Mutational analysis of a minibinder against YneA

The target is the cell division suppressor protein YneA from Bacillaceae.

Target sequence: MNKTVKSFTYYAMFFMILAVFTYAVTSFAKGPDLESYATITISAGDTLWELAHEYKEQHKLSAAEFVEWVEAKNNIQYKPIVPGELIYVPILKKDFQEGSMFASNDVRQ

Starting minibinder sequence: DDEYDYTVTPSVNEDGNLVLTVTATRKSDGKVYTSDPLELEIKVKPGETVTVDPGKSHFYISENGNLYLDLLFKVGDREYSVRIPLQ

Here is the predicted structure of the unmutated complex.
């Protein structure tokens, strides 16, 4: 058997394996679609910082990460938020409990 | 988690929009941070005042190490919040 054909086959298999691994890593690193995240309505007196702490038991981010996620996903960087606005938060709908500072002891996901 | 003294300077531009500028001083070492003027799409009516709620406004550090102020304020009776980068 020709060494060149064996070498080509070996490289083709290697690059196929590398491509599958790269695809798997990038697919795993993508979060869920935006529509699968919960929304909340902004109330008077809310800031993103306060919301990060209010929902800290339901999101797995730091407060800074929460604020940055919300700004990026809702396209509100450097824009004021106003009472009555609906925003996406980094909590999946399936995991979300509205107004839920109480969730840690009484609710299971 | 440092403490800061800060001043918010509101102004109104030619379009009637609110512009905010922030200067902050870190208490631990006196380092001064400033914002660029931030124009907001908030019209200021004649006679309205801009007030800041320091109890609900918070400084935080982004993942990139940049300083931000999450500012709660009012224009007249209308309440808003905004995140203002400082450098």
């Amino acid at each position: 058997m020709n060494k060149t054909v064996k070498s080509f086959t070996y490289y083709a298999m290697f690059f196929m394996i590398l491509a599958v691994f790269t695809y798997a890593v990038t697919s795993f690193a993508k979060g869920p679609d935006l529509e699968s995240y919960a929304t909340i309505t902004i109330s008077a007196g809310d800031t993103l910082w306060e919301l990060a702490h209010e929902y800290k038991e339901q999101h797995k981010l730091s407060a800074a990460e929460f604020v940055e996620w919300v700004e990026a996903k809702n396209n509100i960087q450097y824009k004021p938020i106003v009472p009555g606005e609906l925003i996406y938060v980094p909590i999946l709908k399936k995991d979300f409990q509205e107004g839920s500072m109480f969730a840690s002891n009484d609710v299971r996901q | 988690d440092d403490e800061y003294d800060y001043t918010v300077t509101p102004s109104v531009n030619e379009d009637g929009n609110l512009v905010l500028t922030v200067t902050a001083t870190r208490k631990s070492d006196g380092k001064v941070y400033t914002s660029d003027p931030l124009e907001l799409e908030i019209k200021v009516k004649p006679g309205e005042t801009v007030t800041v709620d320091p109890g609900k406004s918070h400084f935080y550090i982004s993942e990139n190490g940049n300083l931000y102020l999450d500012l709660l304020f009012k224009v007249g009776d209308r309440e808003y919040s905004v995140r203002i980068p400082l450098q």

All structures and binding outcomes described here come from computation, not from experiment.

1. The first trial makes Y60S in strand 5 of the starting design, where the tyrosine lies against the target's Trp49, Ala64 and Val67. The mutation is predicted to be damaging, and the starting design remains the incumbent. Serine reaches only Trp49, and the binder's Glu63 and Asp70 lose hydrogen bonds to the target. This nonpolar patch probably needs more hydrophobic bulk than serine supplies.

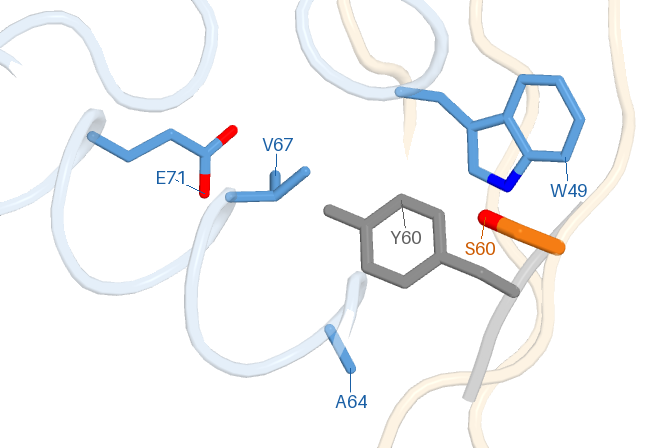
Y60S is shown with the old side chain in gray, the new one in orange, and target residues Trp49, Ala64, Val67 and Glu71 in blue. These views use one predicted model apiece and draw its polar contacts as dashes; the text follows the consensus of the predictions, so the two can differ.

2. L40R replaces a binder loop leucine that rests on the target's Pro80. By the model, the variant is far less likely to bind, and it is discarded. It cannot be placed reliably on the target, so its contacts are unknown, but a charged arginine is plausibly a poor partner for the nonpolar proline ring.

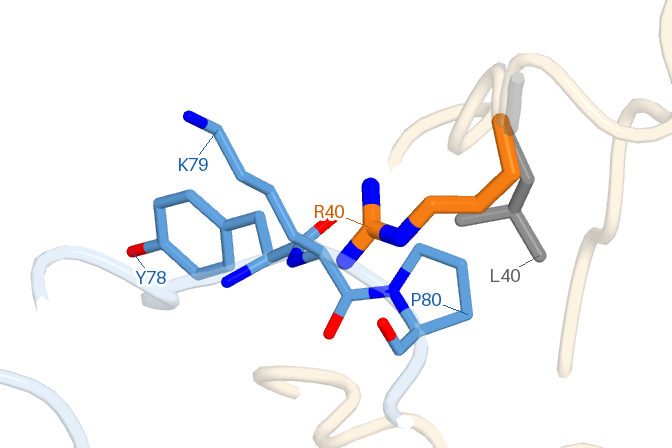
L40R is overlaid on the earlier design's pose, near target residues Tyr78, Lys79 and Pro80.

3. S81F and R83K both alter strand 7. The binder's Ser81 touches target Thr47, hydrogen-bonds to the Asp46 backbone and pairs backbone to backbone with Ile81. Its Arg83 forms a salt bridge with target Glu71, touches Leu48 and Val67, and hydrogen-bonds to the Ile76 and Lys79 backbones. The pair is predicted to be severely damaging and is dropped. No credible complex emerges. Phenylalanine may crowd the paired backbones, while lysine keeps the charge but lacks arginine's spread of hydrogen-bond donors.

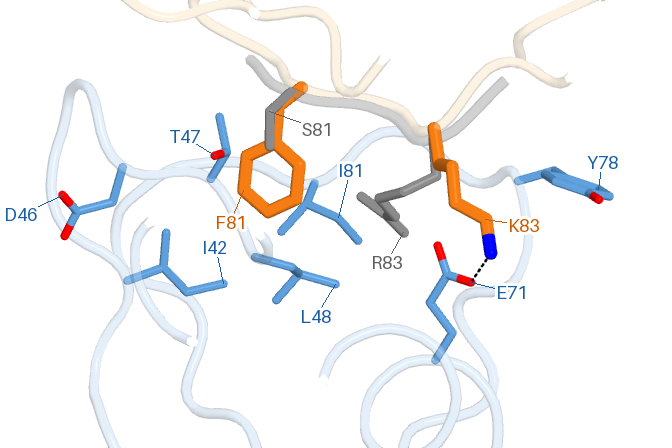
S81F and R83K are shown with target residues including Asp46, Thr47, Glu71 and Ile81.

4. S81L changes the same serine, and P85T replaces a binder proline that sits against the target's Tyr78. The model makes binding much less likely, so the incumbent stands. With no dependable structure, the cause is uncertain: leucine could be too large beside the target backbone, or threonine could fit the aromatic ring poorly.

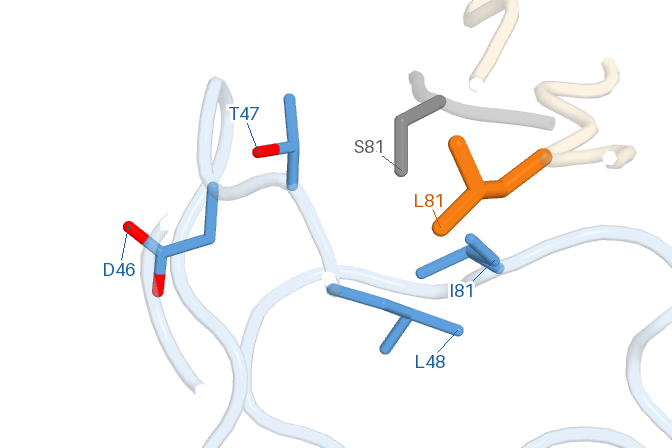
S81L is shown with target residues Asp46, Thr47, Leu48 and Ile81.

5. Y80H changes a binder tyrosine that covers the target's Pro80 and Val82, while R83E reverses the charge facing target Glu71. The predicted damage is large, and neither mutation is kept. The binder finds no settled position. Repulsion between the two glutamates is a natural explanation, although the smaller, more polar histidine may contribute.

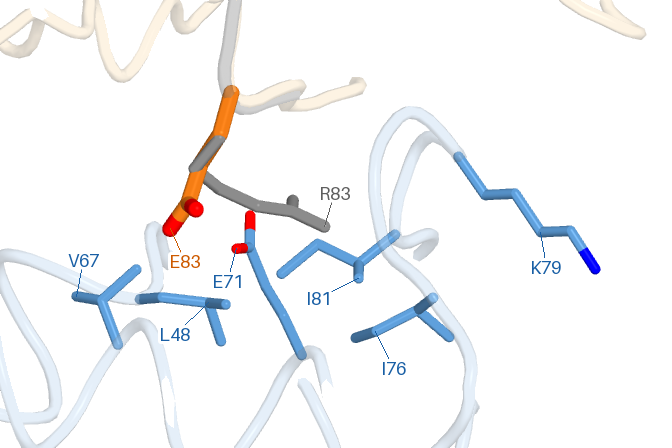
R83E is overlaid on the earlier design's pose, among target residues including Leu48, Val67 and Glu71.

6. Y60I revisits the binder position facing target Trp49, Ala64 and Val67, and Y68S removes a strand 6 tyrosine that only grazes target Tyr78. Together they are predicted to be advantageous, and the variant becomes the incumbent. The binder's Ile60 covers the same patch, suggesting that an aliphatic side chain suffices, while its Ser68 has no persistent partner. The binder's Glu63 loses both a backbone hydrogen bond and a likely repulsion with target Glu68. These contacts do not clearly explain the gain.

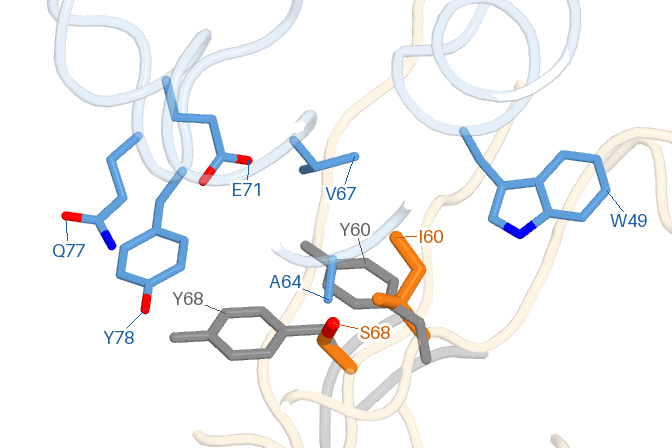
Y60I and Y68S are shown with target residues including Trp49, Ala64, Val67 and Tyr78.

7. V82W enlarges a binder valine lying along the target's Tyr78, Lys79 and Pro80, and R83M replaces the arginine paired with target Glu71. The combination is predicted to be strongly damaging and is set aside. No trustworthy arrangement is found. Tryptophan may not fit against the target loop, and neutral methionine cannot form the salt bridge.

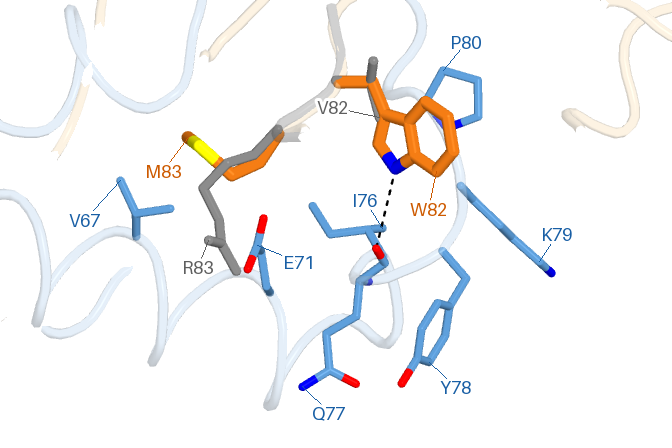
V82W and R83M are shown with target residues including Glu71, Tyr78, Lys79 and Pro80.

8. L40N and R83Q put amides at the binder positions that meet target Pro80 and Glu71, respectively. Binding is far less likely by the model, and the incumbent is unchanged. The complex is too uncertain to inspect, but either the loss of nonpolar contact or the loss of positive charge could be responsible.

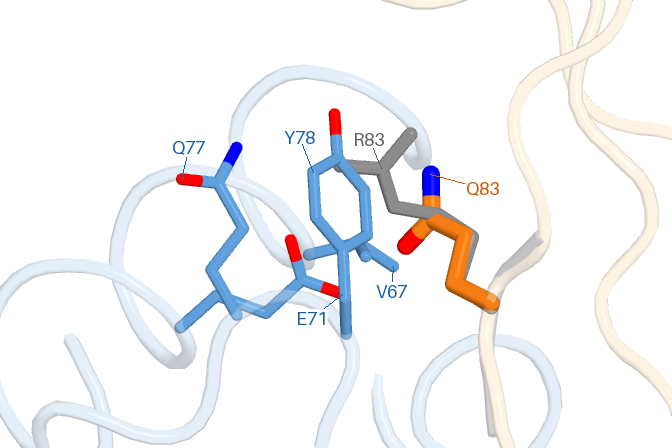
R83Q is overlaid on the earlier design's pose, near target residues Val67, Glu71, Gln77 and Tyr78.

9. S68Y restores the original tyrosine where the binder's serine makes no lasting target contact. The reversion is predicted to be severely damaging, so serine stays. No reliable complex is obtained. Because this variant is simply the starting design with Y60I, the gain in trial 6 evidently depends on Y68S. Tyrosine was accommodated alongside the binder's Tyr60, so the two positions appear coupled, for reasons the contacts do not reveal.

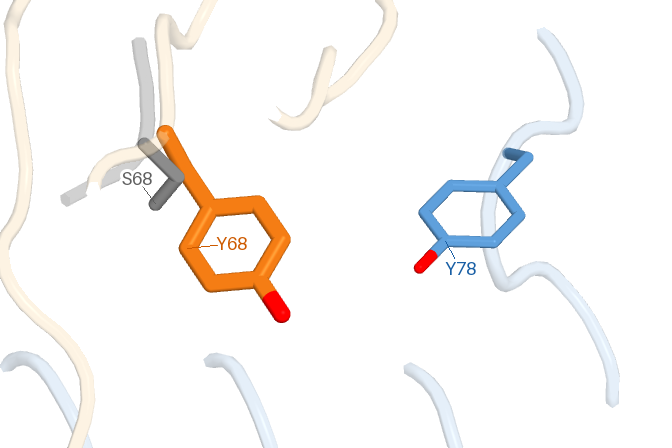
S68Y is shown with target residue Tyr78.

10. H58N replaces a strand 5 histidine that leans on the target's Trp49, and S81T adds a methyl group to the binder serine beside target Asp46, Thr47 and Ile81. The model rates this variant much less likely to bind, and it is not retained. Its placement is unresolved. Asparagine offers tryptophan less surface than a histidine ring does, and a branched threonine may disturb the backbone pairing.

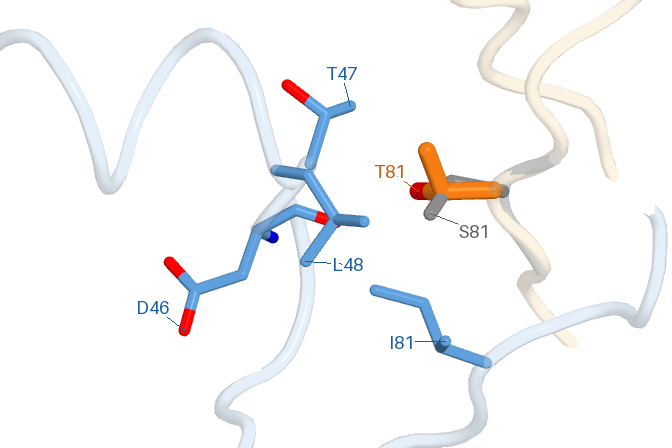
S81T is overlaid on the earlier design's pose, beside target residues Asp46, Thr47, Leu48 and Ile81.

11. S62K lengthens a binder serine that lightly brushes target Ala64 and Glu68, while E79A truncates a glutamate hydrogen-bonded to the backbone of target Gly45. Heavy damage is predicted, and both mutations are dropped. No convincing bound structure results. Alanine cannot make a side-chain hydrogen bond, and lysine may be awkward to accommodate despite the acidic residue nearby.

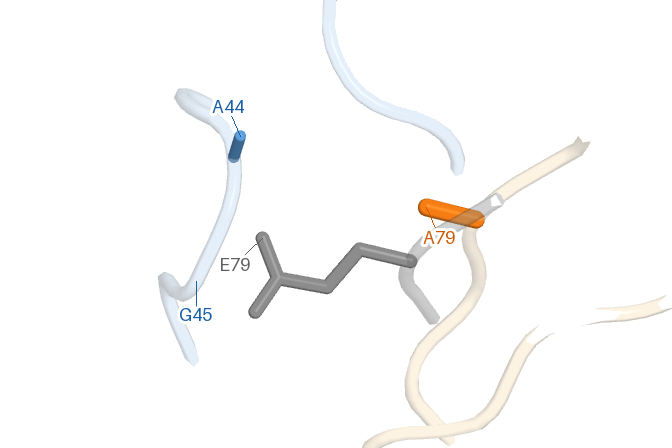
E79A is shown with target residues Ala44 and Gly45.

12. S62D puts an acid near the target's Ala64 and Glu68, and S81F again replaces the serine paired with target Ile81. This pair is predicted to be highly damaging, leaving the incumbent in place. The binding geometry is undefined, as in trial 3. That recurrence casts suspicion on phenylalanine, although aspartate could also repel target Glu68.

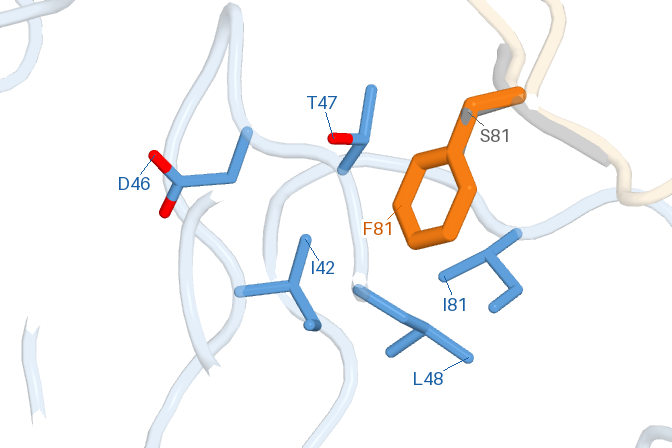
S81F is shown with target residues Ile42, Asp46, Thr47, Leu48 and Ile81.

13. I42D changes a binder loop isoleucine in contact with target Pro80, and E79W replaces the glutamate bonded to target Gly45. By the model, binding becomes far less likely, and the variant is rejected. No new contacts can be assigned. A carboxylate against proline would probably be costly to desolvate, and tryptophan cannot accept hydrogen bonds as glutamate does.

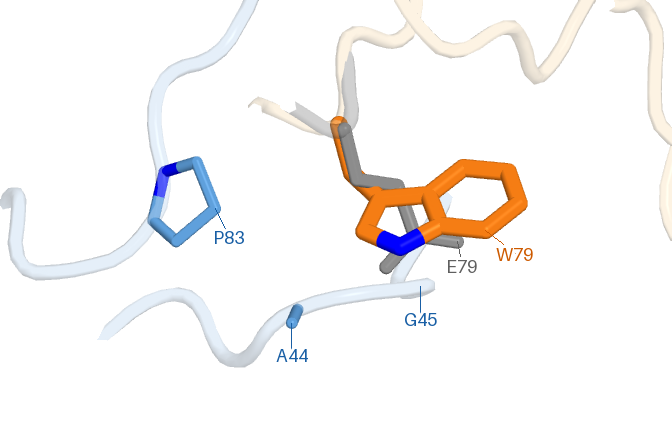
E79W is shown with target residues Ala44, Gly45 and Pro83.

14. I42K places a positive charge at the same contact with target Pro80, while E63Y replaces a binder loop glutamate lying against the like-charged target Glu65. The prediction is of severe damage, and the incumbent holds. The model gives no firm placement. Any relief of repulsion may be outweighed by lysine at a nonpolar contact or by the bulk of tyrosine.

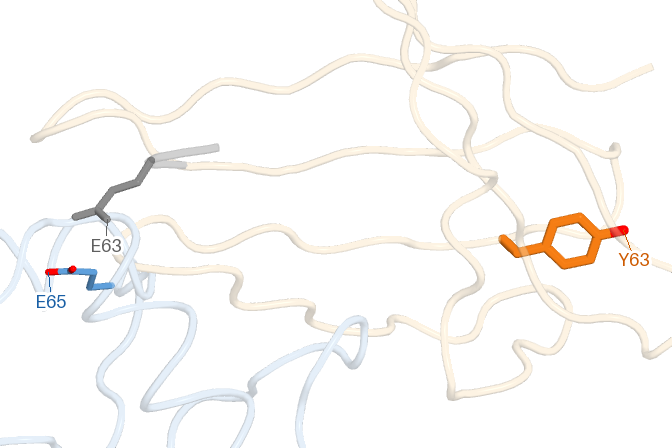
E63Y is overlaid on the earlier design's pose, next to target residue Glu65.

15. P85A removes the strand 7 proline ring that meets the target's Tyr78. It is predicted to be damaging, and proline is retained. Alanine only skims the tyrosine, and the binder's Leu40 also loses contact with target Pro80. Proline probably provides both a surface for the aromatic ring and rigidity that helps seat the binder.

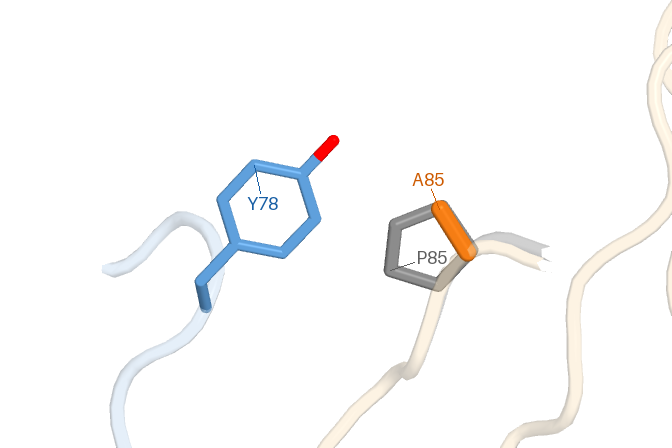
P85A is shown with target residue Tyr78.

16. E63T substitutes a small, neutral residue for the binder glutamate next to target Glu65. The variant is more likely to bind, by the model, and becomes the incumbent. Threonine fits against the target's Ala64, Glu65 and Glu68, and hydrogen-bonds to Glu68 through both backbone and side chain. The binder's Arg83 also regains contact with target Val67. The benefit probably comes from exchanging a repelled charge for a hydrogen-bond donor beside this acidic helix.

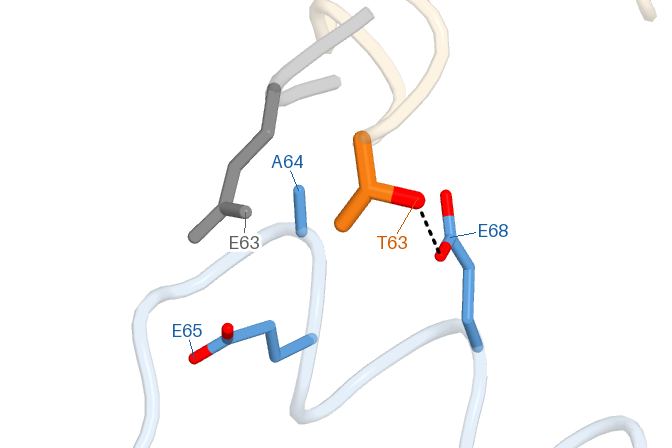
E63T is shown with target residues Ala64, Glu65 and Glu68.

17. I60Y returns tyrosine to a binder position now touching target Trp49 and Ala64, and E79T shortens the glutamate that reaches the target's Gly45 backbone. The pair is predicted to be damaging and is not carried forward. Tyrosine keeps the same partners, but threonine loses the hydrogen bond and only brushes target Ala44, Gly45 and Pro83. The binder's Arg83 also parts from target Val67. The lost bond is a plausible cause, though neither mutation is tested alone.

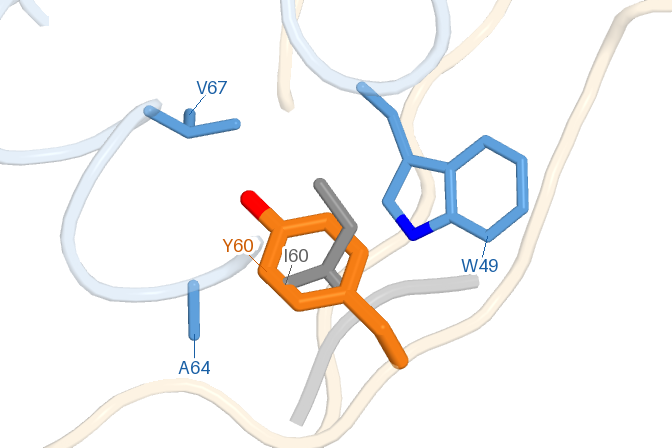
I60Y is shown with target residues Trp49, Ala64 and Val67.

18. L38F enlarges a binder loop leucine resting on target Tyr78. D70S shortens a strand 6 aspartate that touches target Trp49 and hydrogen-bonds to the Leu48 and Trp49 backbones. The combination is predicted to be advantageous and is adopted. Phenylalanine keeps the Tyr78 contact, whereas serine gives up those bonds and scarcely reaches target Thr47 and Trp49. The binder's Lys56 gains a salt bridge with target Glu50 and a hydrogen bond to the Gly45 backbone, while its Ser81 loses the bond to target Asp46. Aromatic contact and the new ion pair may outweigh the losses, but credit cannot be divided between the mutations.

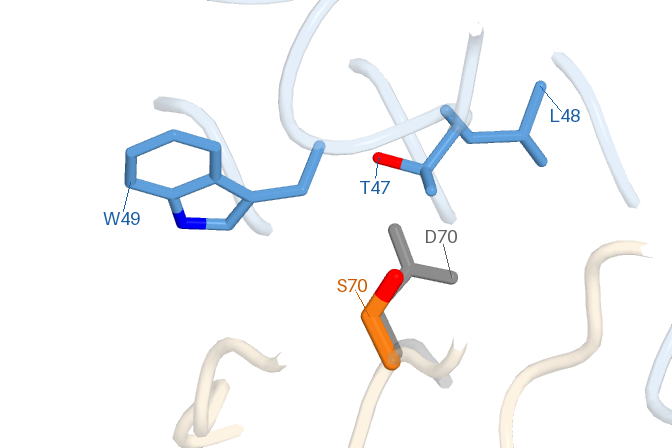
D70S is shown with target residues Thr47, Leu48 and Trp49.

The best design overall carries L38F, Y60I, E63T, Y68S and D70S. Its complex is predicted with confidence, and by the model it is far more likely to bind than the starting design.

Final sequence: DDEYDYTVTPSVNEDGNLVLTVTATRKSDGKVYTSDPFELEIKVKPGETVTVDPGKSHFIISTNGNLSLSLLFKVGDREYSVRIPLQ

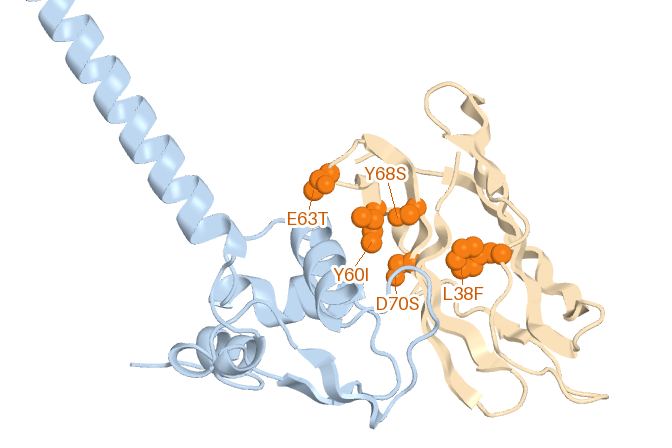
The whole final complex is shown with the target in pale blue, the binder in pale orange, and side chains that differ from the start as orange spheres.

Against this target, the predictions favor leaving binder strand 7 intact. It supplies Glu79 to bond with the target's Gly45 backbone, a small Ser81 to pair with target Ile81, Arg83 to bridge to target Glu71, and Pro85 to meet target Tyr78. The target loop from Tyr78 to Val82 is covered by nonpolar and aromatic side chains, the binder's Phe38, Leu40, Ile42, Tyr80 and Val82. Most of these positions were varied only in paired mutations, so their individual requirements are inferred.

At the target's helices, the predictions favor a hydrophobic residue at binder position 60 against target Trp49, Ala64 and Val67, with isoleucine serving well when serine occupies binder position 68. The binder's His58 adds contact with Trp49, and its Lys56 complements target Glu50. A small, neutral hydrogen-bond donor at binder position 63 suits the target's Glu65 and Glu68. The changes to avoid, by the model, are charges beside target Pro80, acids facing the target's glutamates, added bulk at binder position 81, very small residues at binder positions 60 and 85, and replacement of the binder's Glu79 or Arg83.